An arginine flanked by two glutamines sits at the end of a helix in our target, an acetyltransferase from Vibrio. That helix and a nearby glycine-rich loop form the site for a minibinder of 91 residues. Every structure and binding outcome we discuss is predicted by computer rather than measured.

Here is the target: MTNFKHDEDQGRYQVEVAPNQWAHLDYSAQGEVLAITHTFVPDELRGQGCGKVLMETVLKDMEASGKKVKPICSYAVVYLQRQTQWQHLLAN

And here is the starting binder: NSYFNPELFSEVVKYLLDKLFEEFKKEIPEDAEELLPTLIFAFLDSESDEIREKLLGKKNSEFEKVSKELYKIYRKKFKKEFKKFKKRYGL

Predicted structure:
Amino acid sequence: MTNFKHDEDQGRYQVEVAPNQWAHLDYSAQGEVLAITHTFVPDELRGQGCGKVLMETVLKDMEASGKKVKPICSYAVVYLQRQTQWQHLLAN
Amino acid sequence: NSYFNPELFSEVVKYLLDKLFEEFKKEIPEDAEELLPTLIFAFLDSESDEIREKLLGKKNSEFEKVSKELYKIYRKKFKKEFKKFKKRYGL
């Protein structure tokens, strides 16, 4: 079970990607489309799967909420290009 | 024995990240080099479960050997992703 917090007013997800290690993702809402504008993973955890945990957790919650996604930040763009399982959420 | 060594994993990932950056930065303009680390991070994040699996039972003393072996594998996989990246960004 992955712990996360979603602040809809600020457009931010905070995800516990490893024990006591938190990443976050920022988005702006454009109607039913959430544009992912920023992602943060602690530097010491880069390349170890934490960015995948962040994206998987957030995309699952956005899908459950009936949203479409627009990747803006470079990490989100690259991730969604590779992960065909989430491409049905893409706006456009 | 299927022992997982998180310290070896972390050092192998750092090795792969550094080697991929050094090799592939030569193929892009200097002003576009800032995008390459993000591509490598996302790639290694996606491959991390497989890398962990390949390191089961490996000891710290095997770092150099296993890092070189894994680089041969992941260099090939990354090159395909890098070609897609270059096309998308007009590089």

The arginine is the target's R82, on a helix that also presents S74, Y75, V78 and Q81, and the loop runs from R46 to G49. The binder's second helix spans both features, while its first helix meets the loop and its third meets Q81 and R82. We build each design on the best one so far, which we call the reference.

We begin with S to D at position 46 and Y to N at position 89, a variant predicted to bind far better. On the binder's second helix, S46 hydrogen bonds to the target's R82 and Q83. Aspartate keeps the bond to Q83 and makes a salt bridge with R82. On the third helix, position 89 merely trades a faint contact with target V77 for one with Q81. The charge pair is the likelier cause, though the substitutions are not tested apart. Both carry forward.

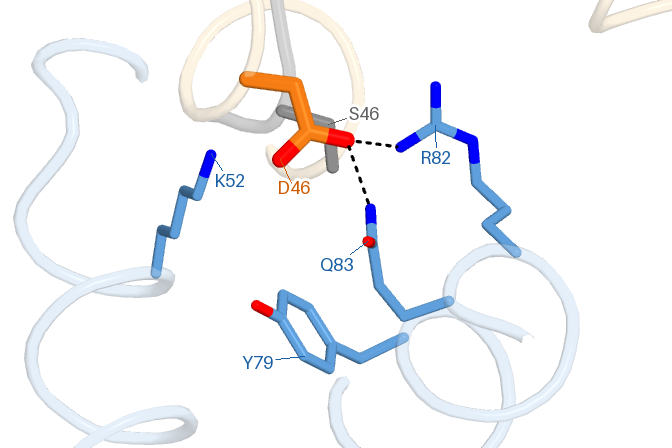
S to D at position 46, with the old side chain gray, the new one orange, and target K52, Y79, R82 and Q83 blue. Dashes in these pictures mark polar contacts in a single prediction; a bond that most other predictions lack is treated as absent in the text.

The model suggests that D to E at position 46, with R to K at position 52, leaves affinity far lower than before. The longer acid pairs with target K52 in place of R82, while still bonding to Q83. The binder's new lysine lacks the arginine's hydrogen bond to the backbone of target Q48, and binder S48 loses its bond there too. Either substitution could be responsible, and we keep neither.

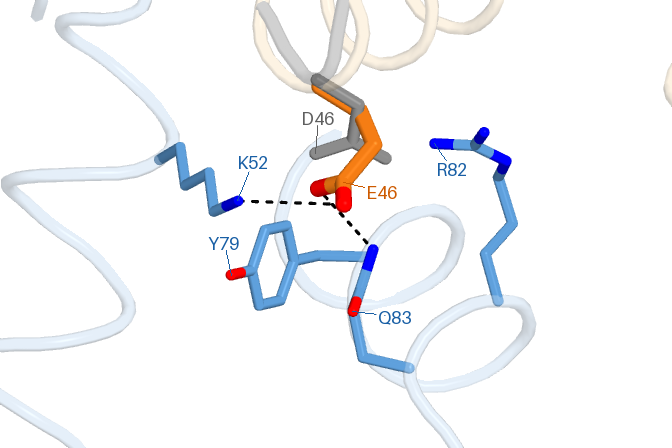
D to E at position 46, near target K52, Y79, R82 and Q83.

For F to V at position 41, the prediction is a large loss of affinity. In the reference, this second-helix ring rests against target R46. With valine, the binder cannot be placed reliably, so we have no new contacts to read. Presumably the short, branched side chain cannot reach across to the arginine. F41 stays.

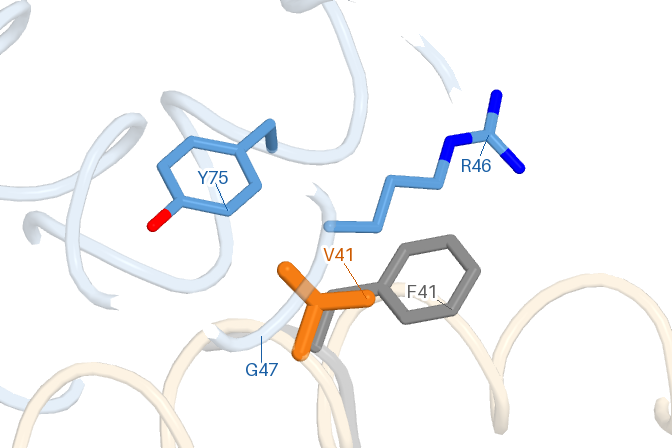
F to V at position 41, laid onto the earlier pose beside target R46, G47 and Y75.

If we make T to I at position 38, predicted binding is about unchanged. The binder's threonine hydrogen bonds to target S74 and nestles against S74, Y75 and V78. Isoleucine keeps that packing without the bond, which suggests the hydroxyl is dispensable. A tie leaves the reference in place.

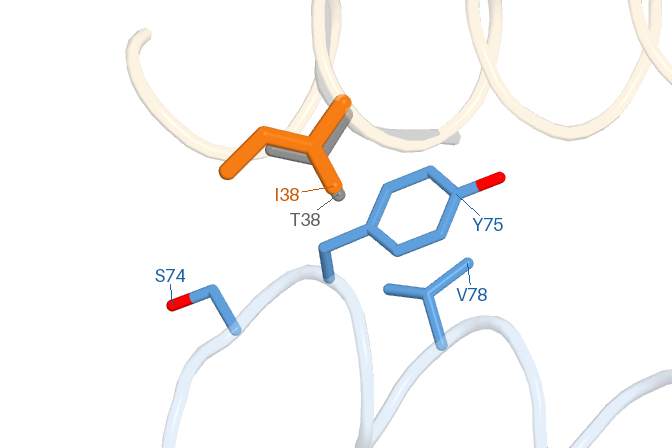
T to I at position 38, facing target S74, Y75 and V78.

Now we evaluate V to L at position 13 with L to V at position 39, and the result is a far looser binder in the model. V13, on the first helix, lies against target G47, while binder L39 only grazes V78 and R82. The variant has no dependable pose. Leucine might crowd the loop, or valine might weaken the second helix, but we cannot separate them, and both are dropped.

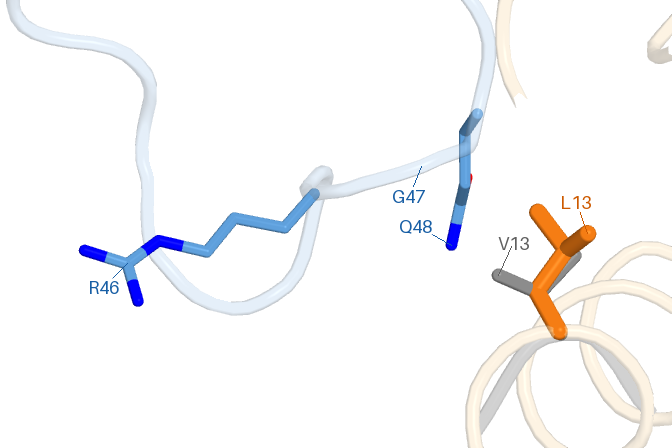
V to L at position 13, overlaid on the earlier pose near target R46, G47 and Q48.

The variant with F to D at position 43 is expected to bind far worse. This second-helix phenylalanine only brushes target R82, and the variant's placement is uncertain, so the contacts explain little. Perhaps the ring supports the binder's own fold in a way that a small, charged group cannot. We retain it.

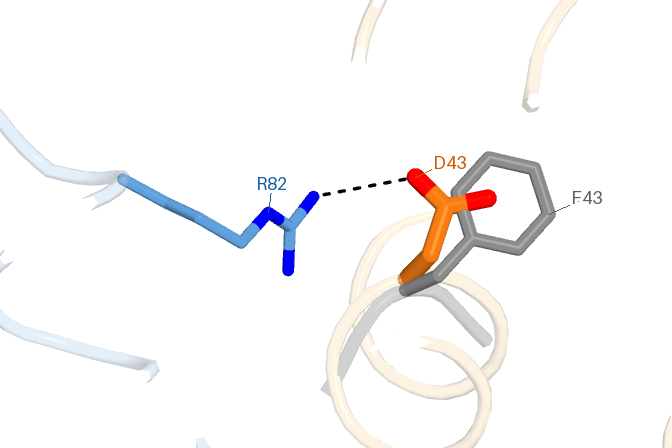
F to D at position 43, shown with target R82.

According to the model, T to A at position 38 leaves affinity higher than before. Alanine gives up the hydrogen bond to target S74 but still touches S74, Y75 and V78. Around it, binder L35 now packs against S74, L39 against V78, and F41 against Y75. A small, helix-friendly residue plausibly lets the surfaces settle together. This design becomes the reference.

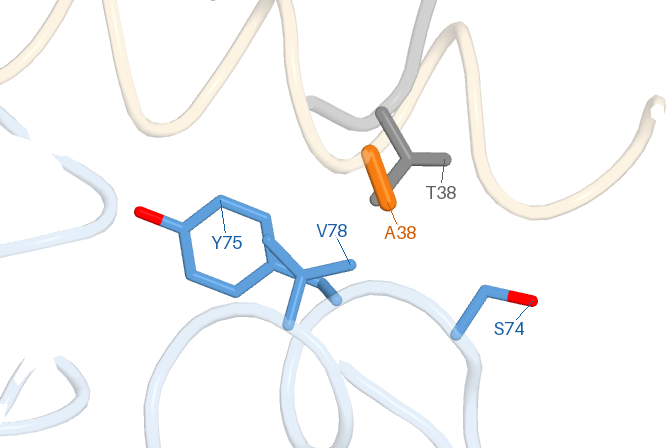
T to A at position 38, opposite target S74, Y75 and V78.

With A to R at position 38, we get a large predicted loss. Where alanine fits against target S74, Y75 and V78, arginine yields no trustworthy complex. Since isoleucine is tolerated here, modest bulk seems acceptable, and the likely trouble is fitting a long, charged chain into a close-packed spot. A38 remains.

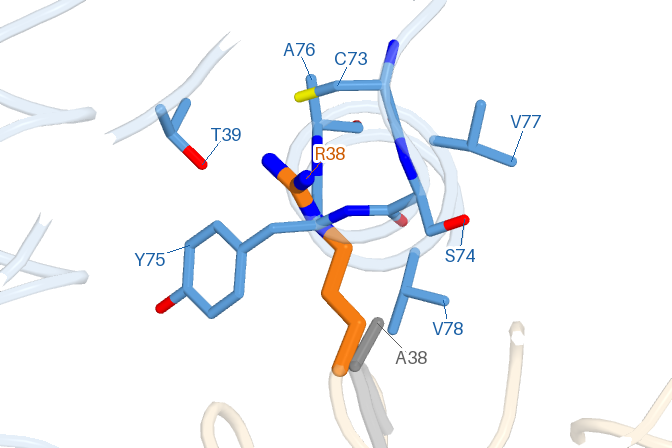
A to R at position 38, laid onto the earlier pose among target residues including S74, Y75, V77 and V78.

If we combine F to Y at position 9 with L to M at position 44, modelled binding is severely compromised. In the reference both face the target's loop, F9 from the first helix against Q48, and L44 from the second against G47. The substitutions look mild, an added hydroxyl and a more flexible chain, yet no clear binding mode emerges. This design alone cannot assign the blame, and neither goes forward.

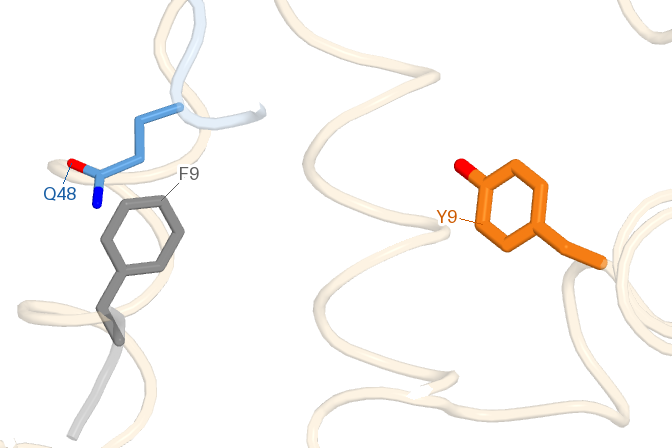
F to Y at position 9, superimposed on the earlier pose beside target Q48.

Next comes L to R at position 39, giving a binder predicted to be far looser than the reference. Leucine makes a nonpolar contact with target V78, and the arginine variant finds no convincing position. A positive charge probably suits neither that valine nor the target's nearby R82. We keep leucine.

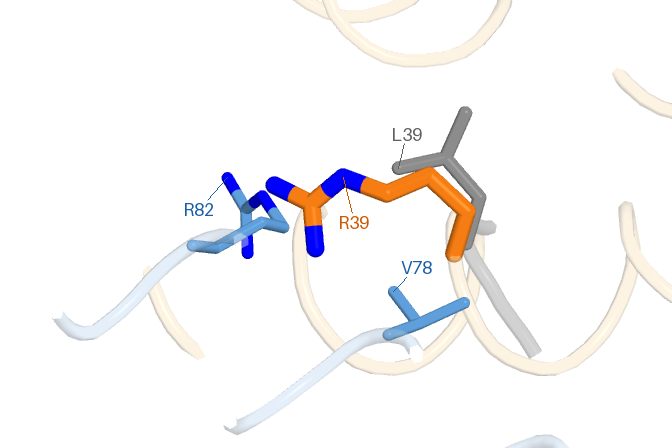
L to R at position 39, laid onto the earlier pose near target V78 and R82.

The variant with D to L at position 45 binds far worse, by prediction. Consider what this second-helix aspartate does. It hydrogen bonds to the backbone of target G47, Q48, G49 and G51, fits against G47 and G49, and also bonds to Y75. Glycine-rich loops often cradle a negative group with their backbone amides. Leucine's side chain can accept no such bonds, which probably explains why no reliable complex appears. D45 stays.

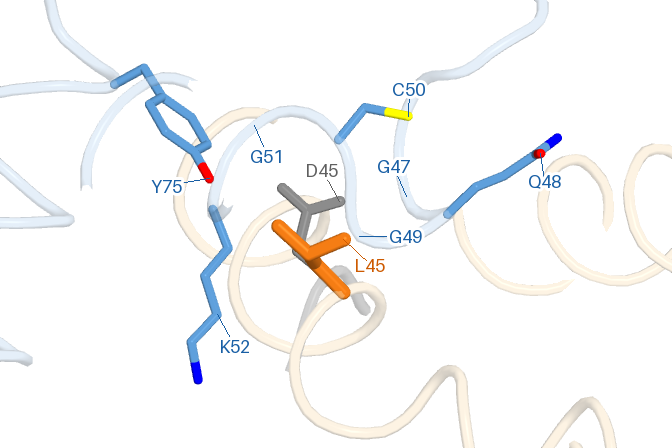
D to L at position 45, overlaid on the earlier pose with target G47 through K52 and Y75.

The model suggests that P to E at position 37 raises affinity. Neither residue makes a lasting contact with the target, so any explanation is indirect. Proline lacks the amide hydrogen used in helical bonding, and replacing it may let the second helix adjust its shape. In keeping with that, binder E34 now rests against target S74. We carry E37 into the reference.

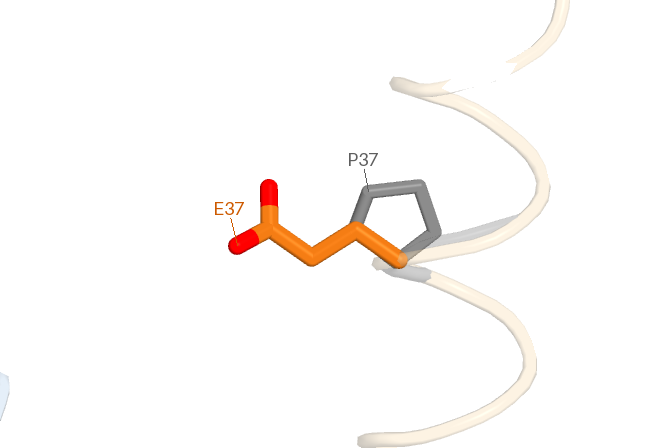
P to E at position 37, with no target residue close enough to draw.

For L to F at position 39, predicted affinity is about level. The ring keeps leucine's contact with target V78 and also reaches R82, but binder E34 loses its packing against S74, and A38 against V78. The gains and losses may simply cancel, and the reference keeps L39.

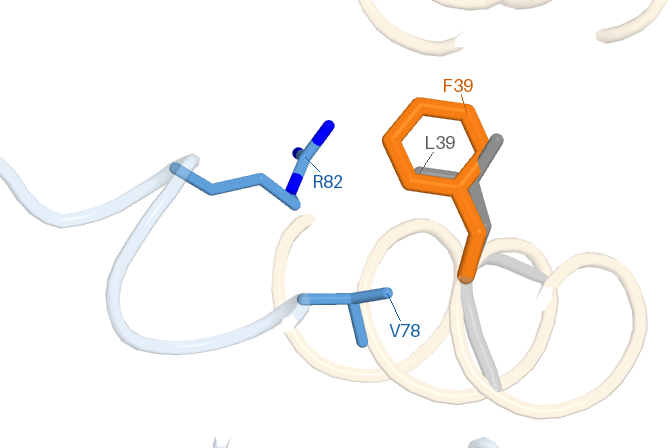
L to F at position 39, beside target V78 and R82.

If we make F to N at position 9, we expect binding to be essentially untouched. Phenylalanine leans on target Q48, whereas asparagine hydrogen bonds to it. Glutamine offers both a surface and a polar group, and either kind of contact appears to serve. The reference is unchanged.

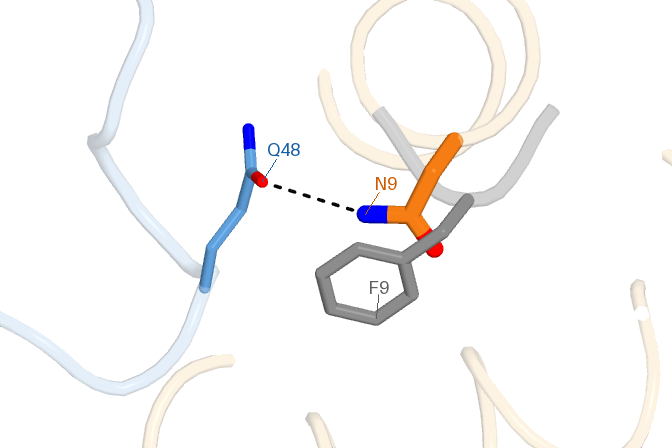
F to N at position 9, next to target Q48.

We turn to E to Y at position 81, which gives a looser binder in the model. From the third helix, glutamate forms a salt bridge with target R82. Tyrosine only packs against that arginine, and binder A38 loses its contact with target V78. Packing seems a poor exchange for charge pairing, so E81 stays.

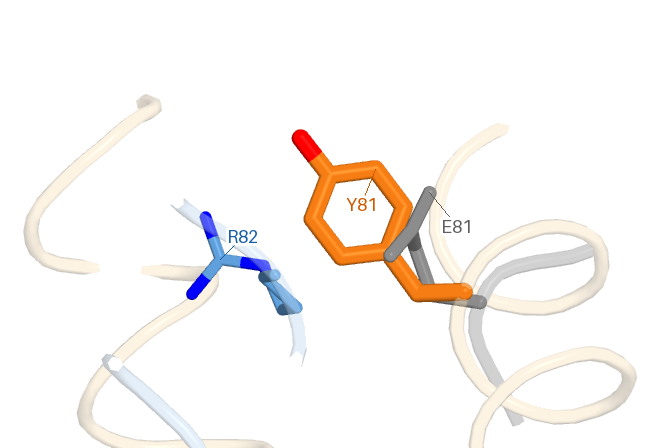
E to Y at position 81, alongside target R82.

The variant with D to K at position 45 and Y to F at position 71 is predicted to bind far worse. It has no credible pose. Binder Y71, on the third helix, has no persistent target contact to lose, whereas lysine reverses the charge that the target's loop holds. Given the leucine result, position 45 is the stronger suspect, although an effect from position 71 remains possible. We discard both.

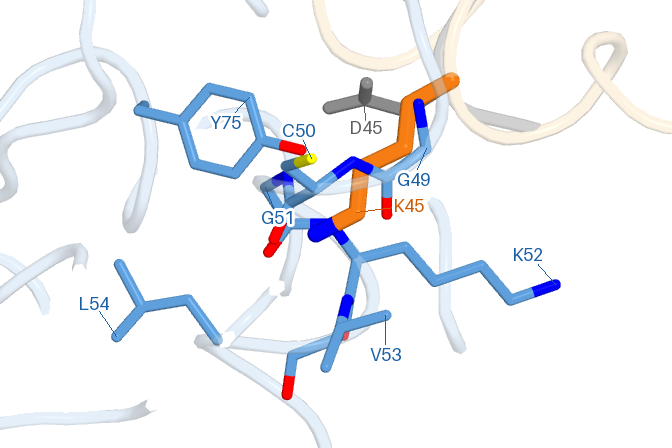
D to K at position 45, laid onto the earlier pose with target G49 through L54 and Y75.

In the model, E to Q at position 81 leaves affinity lower than before. Glutamine has nearly the same shape and still hydrogen bonds to target R82, but the salt bridge is gone. Together with the tyrosine result, this points to the negative charge itself as the useful feature. We keep glutamate.

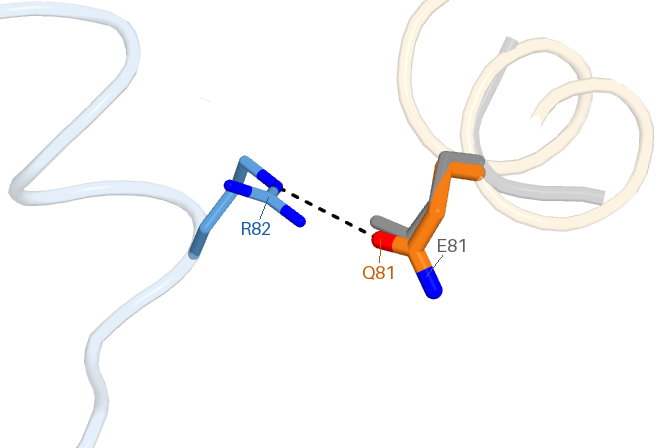
E to Q at position 81, facing target R82.

F to H at position 43 brings a predicted loss of affinity. Both rings only skim target R82, so the contacts do not account for it. Histidine costs less than aspartate does here, which would fit a preference for a large, nonpolar ring within the binder. F43 remains.

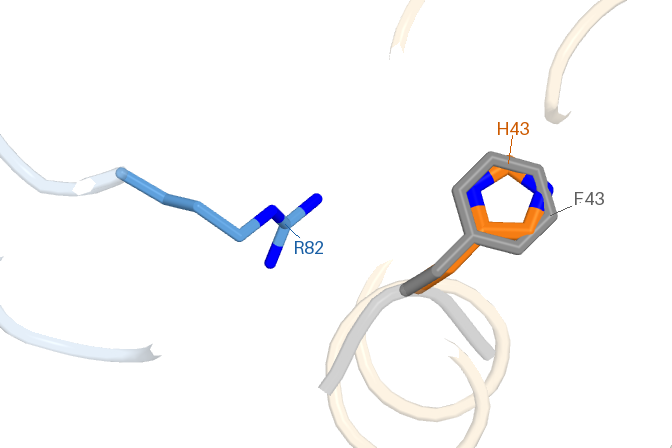
F to H at position 43, near target R82.

If we pair F to Y at position 9 with K to L at position 19, computed binding stays about the same. Tyrosine lies against target Q48 just as phenylalanine does, and position 19, also on the first helix, holds no steady contact either way. Tyrosine thus looks tolerable, which casts suspicion on methionine at position 44 in the earlier pair, though the reference has since gained E37. Neither substitution is adopted.

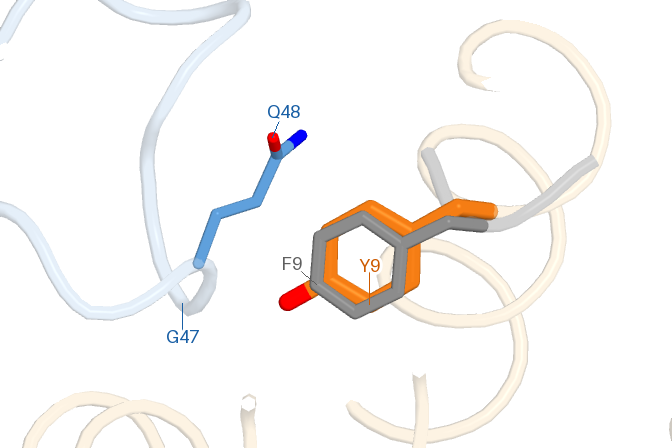
F to Y at position 9, with target G47 and Q48.

The best design overall therefore carries P to E at position 37, T to A at position 38, S to D at position 46 and Y to N at position 89. It is predicted to bind far better than the start, with a confidently modelled interface.

Its sequence is: NSYFNPELFSEVVKYLLDKLFEEFKKEIPEDAEELLEALIFAFLDDESDEIREKLLGKKNSEFEKVSKELYKIYRKKFKKEFKKFKKRNGL

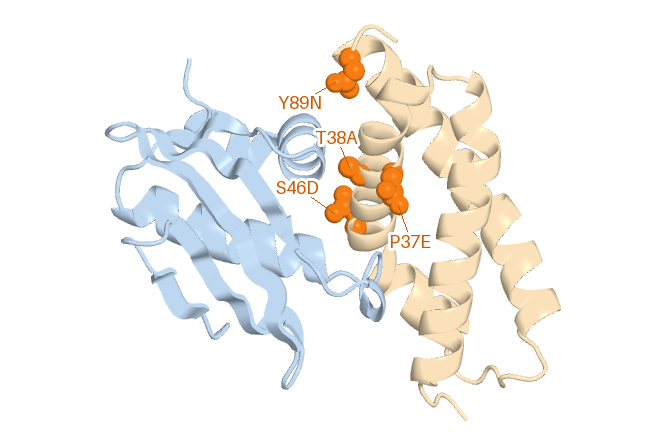
The whole final complex, with the target pale blue, the binder pale orange, and side chains that differ from the start as orange spheres.

So what does this target want from a binder? The predictions favor well-placed acids: D45 against the backbone of the target's glycine-rich loop, and D46 and E81 paired with its R82. They favor keeping the binder's R52, which bonds to the loop, though it is only changed together with position 46. Along the target's helix they favor a small alanine at binder position 38, a nonpolar leucine or phenylalanine at 39, and glutamate over proline at 37.

They also favor phenylalanines at 41 and 43 and, less certainly, V13 and L44 against target G47, while position 9 accepts either a ring or an amide. The things to avoid, on these predictions, are arginine at 38 or 39, a neutral residue at 81, a small side chain at 41, a polar one at 43, and any loss of the carboxylate at 45.